# Mutating a minibinder against a DUF1579 protein

The target was a DUF1579 domain-containing protein from Bacteroidota.

Target sequence: MALPKLGTAQINDENIRLEVLHKNVIGKEFVFGKWNDKGGTETHLMYLGSVKTEKGKTYKIMNSVWVWGLSCRATSRILIFNGKNQYLGNYGLTTDAQLPTELNNGILIFRNLDPECDKKLVSKINFKKGLPQEFFRECNNKFGDSFIFDGEN

Starting binder sequence: MFSEEEIEKIIKLAMELLGENPDDVKSYIPTEDEEKGKVEIELTLKDGSQRLVDAAKEGDTVYISVLGSSGNPPKNMEVTLEELKKVV

Folding the sequences together gives this model.
């Protein structure tokens, strides 16, 4: 019946995300799994903190990177949870975009780390008014990454 | 190196692994590394969304990895070349 053989290196992202949220250590990178060239996936998670919006909703924000694929790809997501640690969705990245470096007083901060970006540009995205449906991180001269919220319905 | 027929069969298997319909694929762009026997395939679906597929040959085995929608982790499978030929 099932001739194809499924890969064995799958990780339960819900469990590891909850583990990181429960540890509640801002800015600490946790690594789960190990990449390999036969389908192993390595997942990096970093909790950035929480924001309470002006309307009283709490959002918790986490960086996620999968190191995956047979050519060792990196794919990044900004994960959003509510105050009860329930996953709400993510800002989808279609490329290996740089993730935010910190959350400060409800402001998500992007510092340009790539040598091809203008290191003096800092993108600041205000989450105090709620989850933005989309935003742009500038790398240089109006080039950068678009972030679009993809909610779990 | 993968033939166009093999690439289309890999795409079908990848979509099925995601639990999605291969007929939803509008277009795809393969990038091959012949020296390493690997191909990276960017899929564009009819709704405009994307899926990312990697495949590699090693001996008689084809390894396939696919990253699906939203916050779901990558999924992986392997098939033999003989099994790949049987994909309709």
């Amino acid at each position: 019946m099932a001739l194809p053989k499924l890969g064995t290196a799958q990780i339960n992202d819900e469990n590891i995300r909850l583990e990181v949220l429960h540890k509640n250590v801002i800015g600490k990178e946790f690594v789960f799994g190990k990449w390999n060239d036969k389908g192993g996936t390595e997942t990096h998670l970093m909790y950035l903190g929480s924001v309470k919006t002006e309307k009283g909703k709490t959002y918790k924000i986490m960086n996620s990177v999968w190191v995956w694929g047979l050519s060792c790809r990196a794919t990044s997501r900004i994960l959003i949870f509510n105050g009860k640690n329930q996953y709400l969705g993510n800002y989808g990245l279609t490329t290996d975009a740089q993730l935010p470096t910190e959350l400060n007083n409800g402001i998500l901060i992007f510092r340009n780390l790539d040598p091809e970006c203008d290191k003096k540009l800092v993108s600041k995205i205000n989450f105090k008014k709620g989850l933005p449906q989309e935003f742009f991180r500038e790398c240089n001269n109006k080039f950068g990454d678009s972030f679009i919220f993809d909610g779990e319905n | 190196m993968f033939s166009e027929e093999e690439i289309e069969k890999i795409i079908k298997l990848a979509m099925e692994l995601l639990g999605e319909n291969p007929d939803d694929v509008k277009s795809y762009i393969p990038t091959e590394d012949e020296e390493k026997g690997k191909v990276e395939i960017e899929l564009t679906l009819k709704d405009g969304s994307q899926r990312l597929v990697d495949a590699a040959k090693e001996g008689d085995t084809v390894y396939i990895s696919v990253l699906g929608s939203s916050g779901n982790p990558p999924k992986n499978m392997e098939v033999t070349l003989e099994e790949l030929k049987k994909v309709v």

All structures and effects here were computed rather than measured, with each effect derived by comparing predicted interfaces.

## The binder's sheet and proline loop

Our calculations indicated that A56F/P74Y strongly disfavored complex formation relative to the starting design, which remained the parent. Binder A56, on strand 3, had rested against target L70, and the loop residue P74 against target T41, W66 and W68. The mutant could not be placed reliably on the target. Two aromatic rings may have been too bulky for these sites, but neither could be blamed individually.

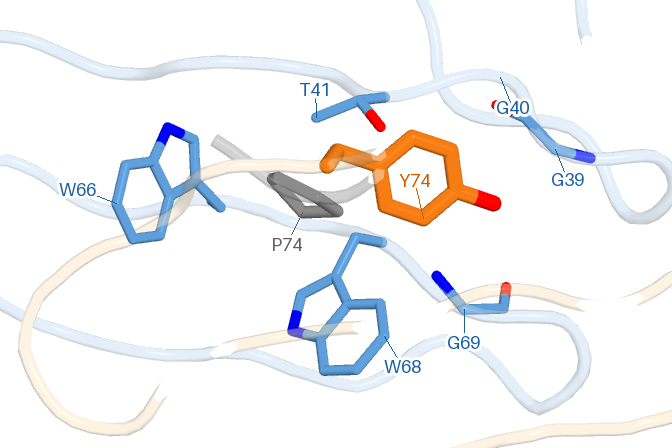
P74Y laid onto the parent's pose near target T41, W66 and W68, with the old side chain gray, the new one orange and target residues blue. Each close-up shows one of several predicted models, with close polar atoms joined by dashes; the discussion ignores those that don't recur across predictions.

Binding after E78Y was predicted to be about the same. Glutamate and tyrosine at this strand 5 position both lay against target K5 and made a backbone-to-backbone hydrogen bond with it. The main chain probably mattered more here than the charge.

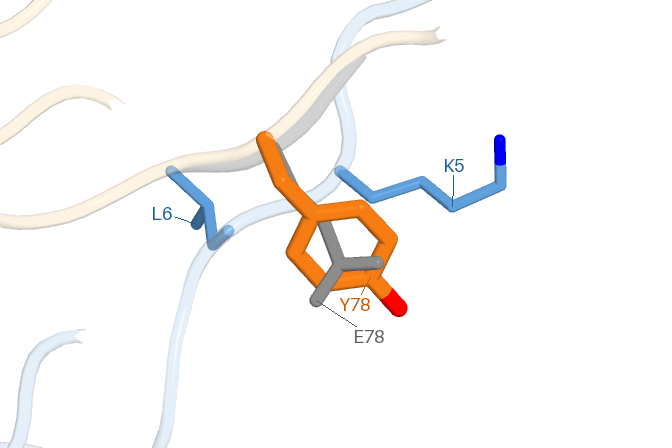
E78Y beside target K5 and L6.

V53G/P73V was a probable wash in the models. Binder V53, on strand 3, had only grazed target R73, whereas glycine hydrogen-bonded to it through the backbone. In the loop, V73 kept the proline's contact with target D13 but lost W66. Binder D54 also gave up a hydrogen bond to target S71. These changes were either minor or offset one another.

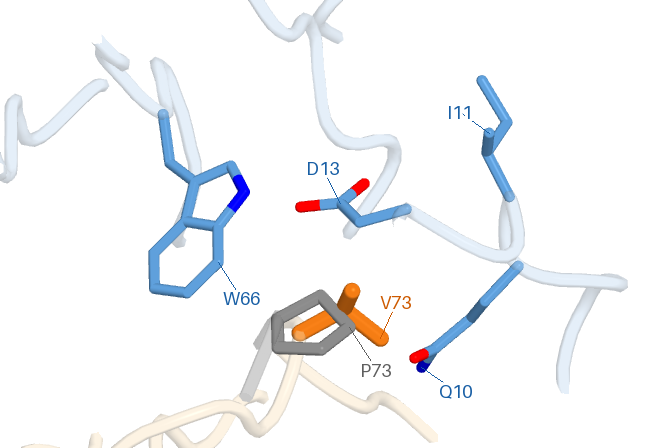
P73V near target D13 and W66.

The calculations indicated that Y63R disfavored complex formation. The strand 4 tyrosine had touched target K38 and L70, while arginine reached only K38, and binder D54 lost its hydrogen bonds to target S71. Putting a positive charge beside the target's lysine was a plausible cause.

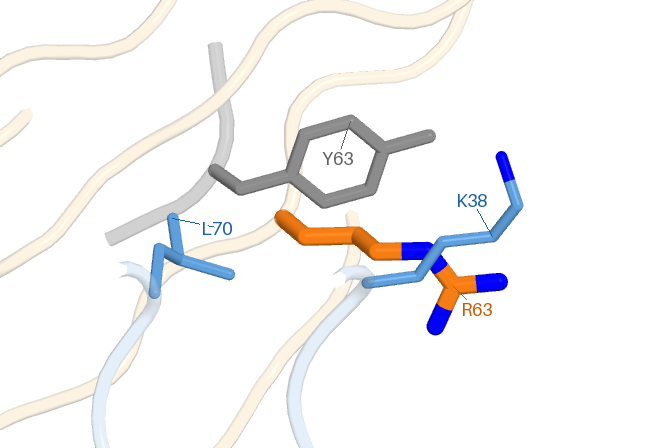
Y63R with target K38 and L70.

Predicted binding after S70D was essentially unchanged. This binder loop residue held target R77 through its backbone, which aspartate did too. Binder G68 gained a backbone hydrogen bond to the same arginine, and binder E83 met target A2, without evident benefit.

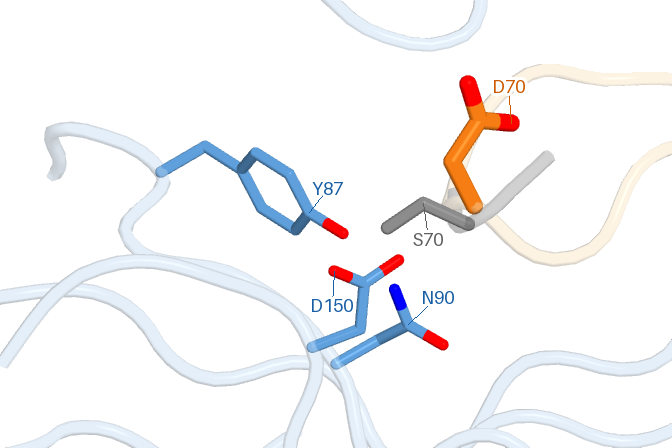
S70D near target Y87, N90 and D150.

## Around the target's tryptophans and R73

E58H/L67F was modelled as making little difference. On strand 3, histidine replaced a salt bridge to target K38 with simple packing. On strand 4, phenylalanine covered target W66, W68 and T75 as leucine had, consistent with a patch that accepts more than one hydrophobic shape. Binder N76 gained hydrogen bonds to target G40 and T41, while binder D54 lost its bonds to target S71 and binder Y63 came away from target L70. Those last losses had also accompanied Y63R, which made charge the likelier explanation for that mutant.

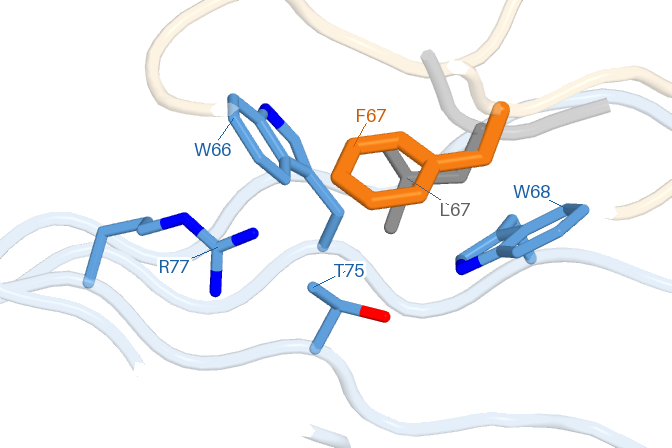
L67F against target W66, W68 and T75.

Our calculations found E40I/G71K roughly neutral toward complex formation. Isoleucine on strand 2 still touched target R73, but forfeited the salt bridge to it and a hydrogen bond to target S71. In the loop, lysine exchanged glycine's backbone bond to target R17 for a salt bridge with target D150 and a hydrogen bond to the backbone of target G151. One ion pair may have compensated for the other, though neither mutation was tested alone.

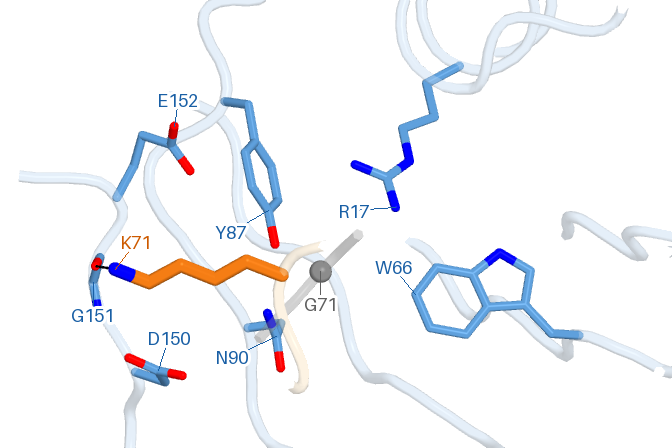
G71K among target R17, D150 and G151.

Binding after L67I was expected to match the parent's. Isoleucine met the same target residues, W66, W68 and T75, so moving the branch point of this hydrophobic side chain apparently mattered little.

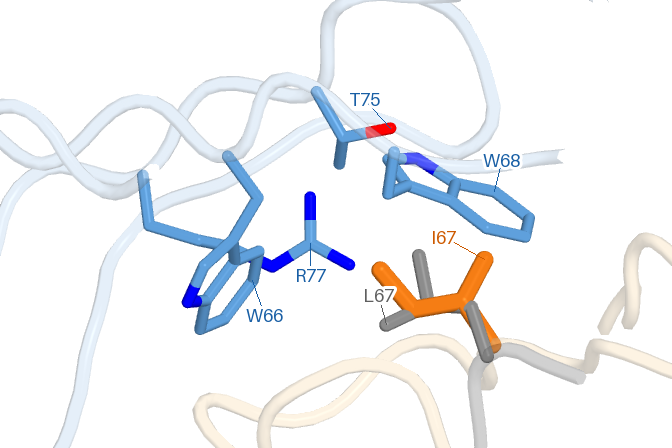
L67I against target W66, W68 and T75.

L52K/Y63K was a probable impairment by our calculations. On strand 3, K52 kept leucine's contact with target W68 but brought its charge close to target R73. Binder K63 lost target L70 and scarcely reached target K38, and binder M77 left target P4. Gains elsewhere, including a salt bridge from binder E42 to target R73, did not make up the difference. Repulsion at either new lysine could have contributed, and at position 63 it would agree with Y63R.

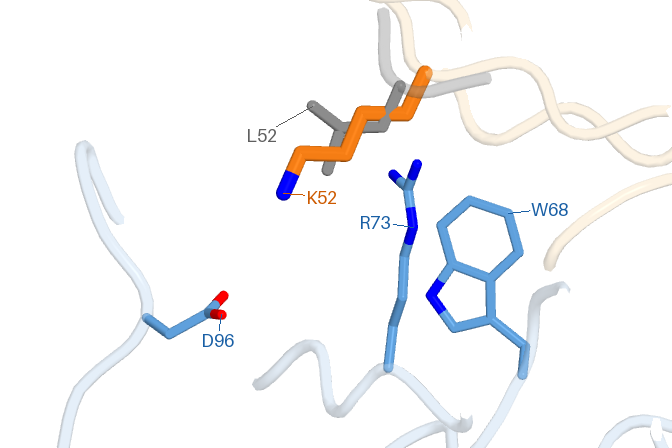
L52K near target W68, R73 and D96.

The calculations indicated that L52N was about neutral. Asparagine stayed against target W68 and added a hydrogen bond to target R73. The position evidently did not require a hydrophobic residue, although the extra bond brought no clear gain.

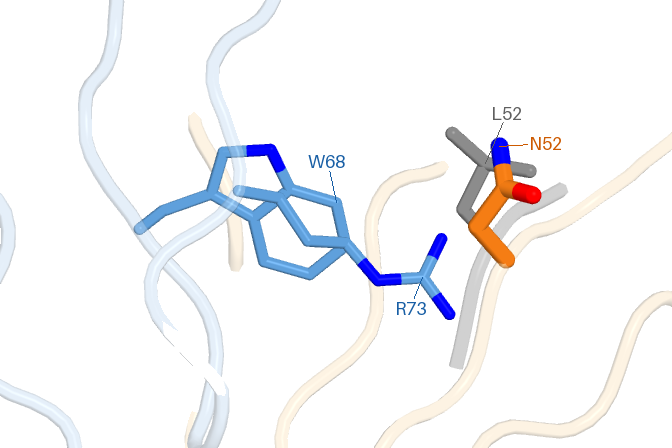
L52N with target W68 and R73.

## The target's L70 loop and its surroundings

Binding after D54L was predicted to be weaker. From strand 3, the aspartate had hydrogen-bonded to the backbone of target L70 and S71 and to the S71 side chain, and had formed a salt bridge with target R73. Leucine lay against target W68, G69 and L70 but could supply none of those polar interactions. Binder E40 also lost its bond to target S71, and binder A56 its contact with target L70. The loop's backbone seemed to need a polar partner more than extra hydrophobic cover.

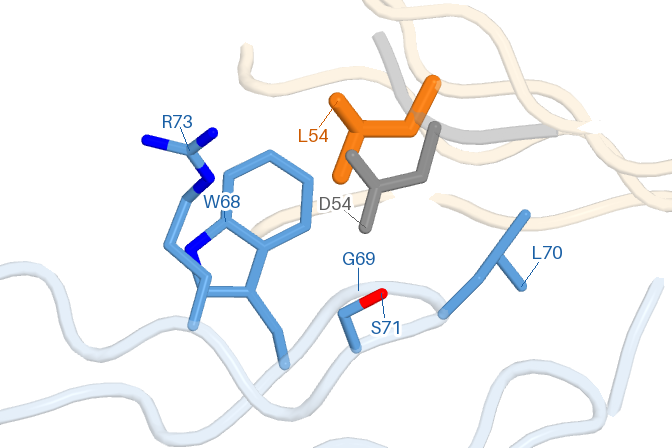
D54L beside target W68, L70, S71 and R73.

K38Y/N76H was computed to be a probable improvement, and this mutant became the parent. On strand 2, the binder's K38 had touched target L70 and hydrogen-bonded to its backbone. Tyrosine gave up that bond and lay across both L70 and S71. On strand 5, histidine preserved asparagine's packing against target G39 and the hydrogen bond to its backbone. Broader coverage of the target loop by a ring was one possible explanation, but the two mutations were never separated.

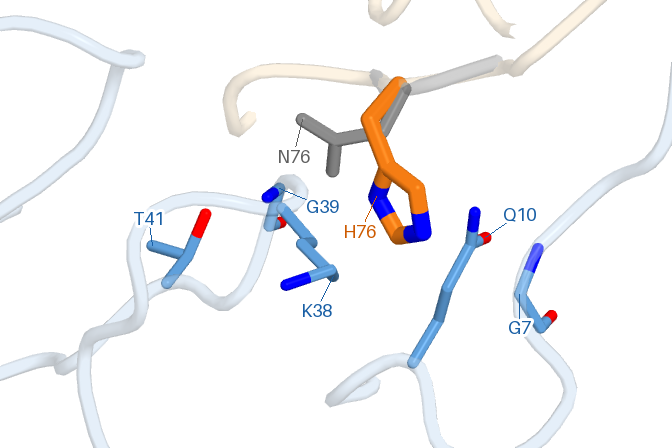
N76H near target G7, Q10 and G39.

Our calculations indicated that E58Q/S70E was roughly neutral relative to this new parent. Glutamine lost the salt bridge to target K38 but stayed against it and hydrogen-bonded to the backbone of target D37. Binder S70 had been bonded to target R77 and N90, whereas glutamate only brushed target Y87, N90 and D150. Neither position appeared to depend on its original polar contacts.

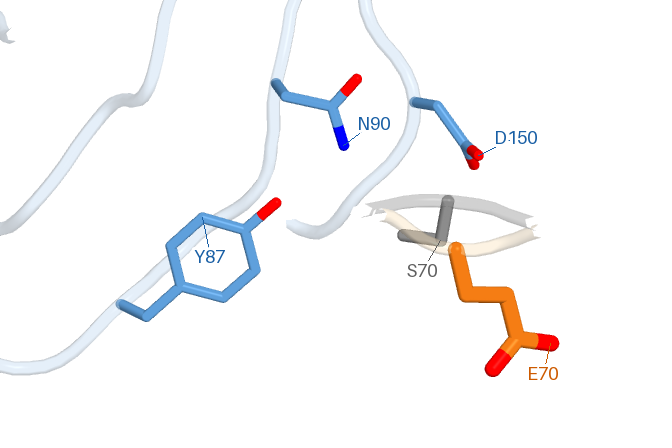
S70E near target Y87, N90 and D150.

Modelled binding after A56D/E78P was weaker. Aspartate still touched target L70, placing a charge against a hydrophobic side chain. Proline, which has no amide hydrogen, lost the backbone pairing with target K5 and made no lasting contact in its place. Binder D54 also lost its packing against target G69 and L70 and a hydrogen bond to target S71. Either mutation could have accounted for the decline.

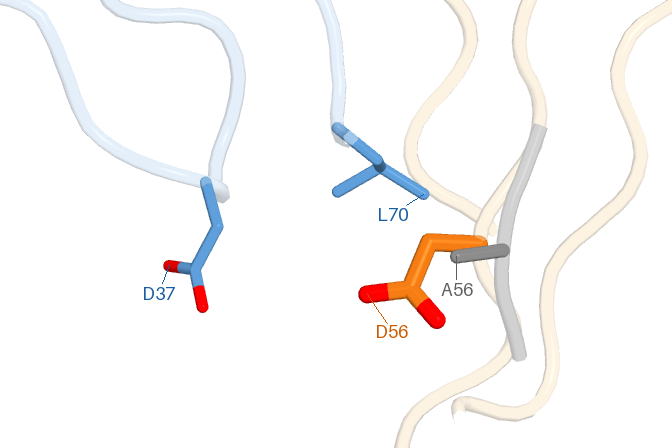
A56D with target D37 and L70.

D54I/L67W came out of the calculations as a probable impairment, and a large one. Isoleucine touched target W68 and G69 but abandoned aspartate's hydrogen bonds to target L70 and S71, much as leucine had. Tryptophan kept target W66, W68 and T75 and extended to R77. The earlier D54L result made the missing aspartate a likely contributor. Whether the greater damage came from isoleucine's branching or tryptophan's bulk was not clear from the contacts.

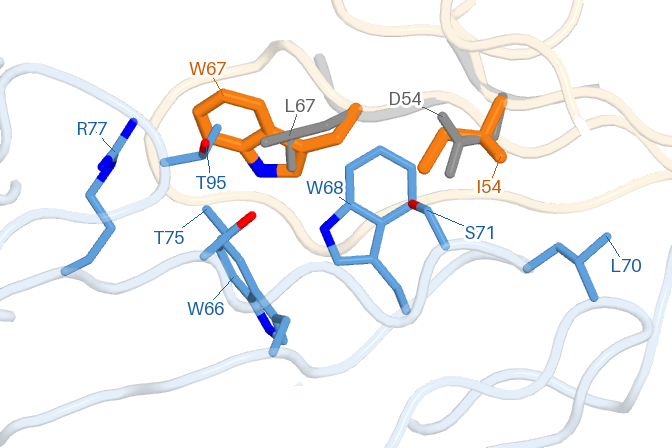
D54I/L67W with target W66, W68, L70, S71, T75 and R77.

## Around target G39 and W68, and the rim

Our calculations indicated that S70Y/P74Y strongly disfavored complex formation. In the parent, binder S70 had hydrogen-bonded to target R77 and N90, and binder P74 had nestled against target T41, W66 and W68. No dependable arrangement of the mutant complex emerged. Both mutants containing P74Y ended this way, while position 70 had accepted two other residues, so suspicion fell on replacing the compact, rigid proline. However, P74Y was never tested alone.

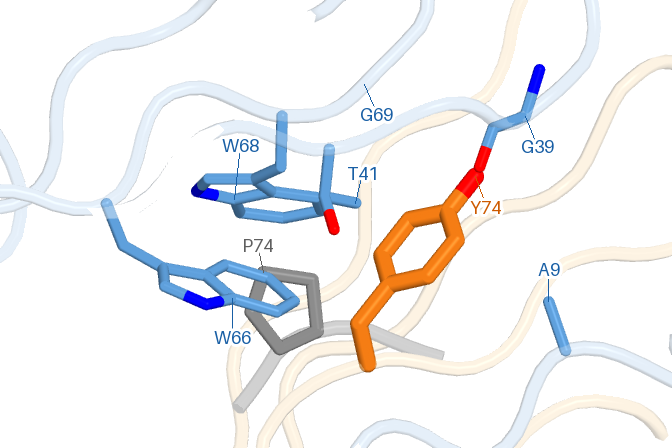
P74Y near target G39, T41, W66 and W68.

Binding after S65P was predicted to be much stronger, and the mutation was carried into the parent. Serine on strand 4 had touched only target W68, whereas proline reached target G39, W68, G69 and L70. Its nonpolar ring probably filled a recess between the tryptophan and the neighboring loops, a fit that apparently outweighed proline's usual cost in a strand. Binder S70 gained a hydrogen bond to target D150, and the backbone of binder H76 gained one to target Q10. Meanwhile binder L52 left target R73, and binder D54 lost its contact with target G69 and its bond to the target's S71 side chain.

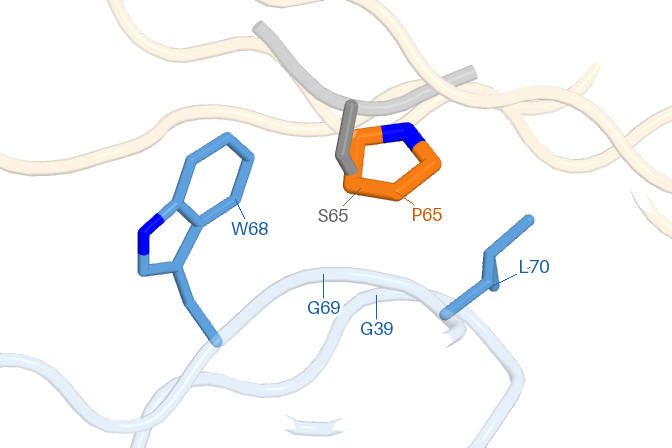
S65P among target G39, W68, G69 and L70.

Q50R was predicted to be a wash and was not kept. Glutamine on strand 3 had no persistent contact with the target, and arginine only skimmed target T94. The position probably lay too far out on the rim to matter.

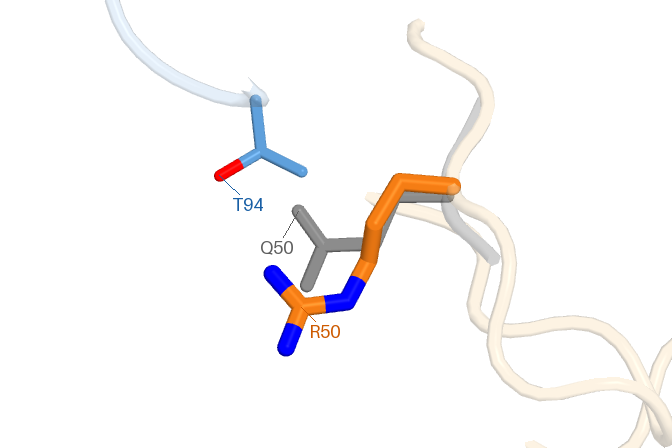
Q50R near target T94.

## The interface as a whole

The best design carried K38Y/S65P/N76H. It was predicted to bind far better than the starting design, with a confidently modelled interface.

Final binder sequence: MFSEEEIEKIIKLAMELLGENPDDVKSYIPTEDEEKGYVEIELTLKDGSQRLVDAAKEGDTVYIPVLGSSGNPPKHMEVTLEELKKVV

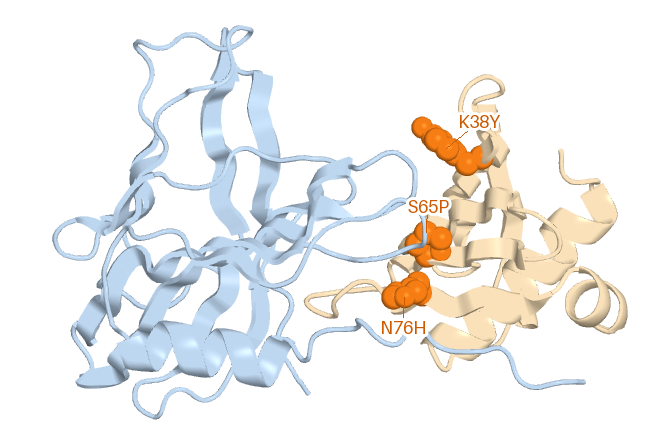
The final complex, with the target pale blue, the binder pale orange and the side chains of K38Y/S65P/N76H as orange spheres.

The predictions favored compact nonpolar side chains over target W66, W68 and the adjoining loops. Binder P65 was the clearest case, being the only gain traced to a single mutation. It sat alongside binder P74 and a hydrophobic residue at position 67, where leucine and isoleucine were comparable and phenylalanine was tolerated in a double mutant.

At the target's L70 loop, they favored aspartate at binder position 54. Its hydrogen bond to the target's L70 backbone persisted in the final design, while its bonds to target S71 were dispensable. Binder Y38 and H76 were favored as a pair, tyrosine was preferred to arginine at binder position 63, and position 78 appeared to need a backbone free to pair with target K5. Binder positions 50, 52, 58 and 70 accepted some polar substitutions without benefit.

The predictions argued against a hydrophobic replacement for binder D54 and a positive charge at position 63. Less certainly, because the evidence came only from double mutants, they also argued against lysine at binder position 52, a bulky or acidic residue at 56, tryptophan at 67, tyrosine at 74 and proline at 78.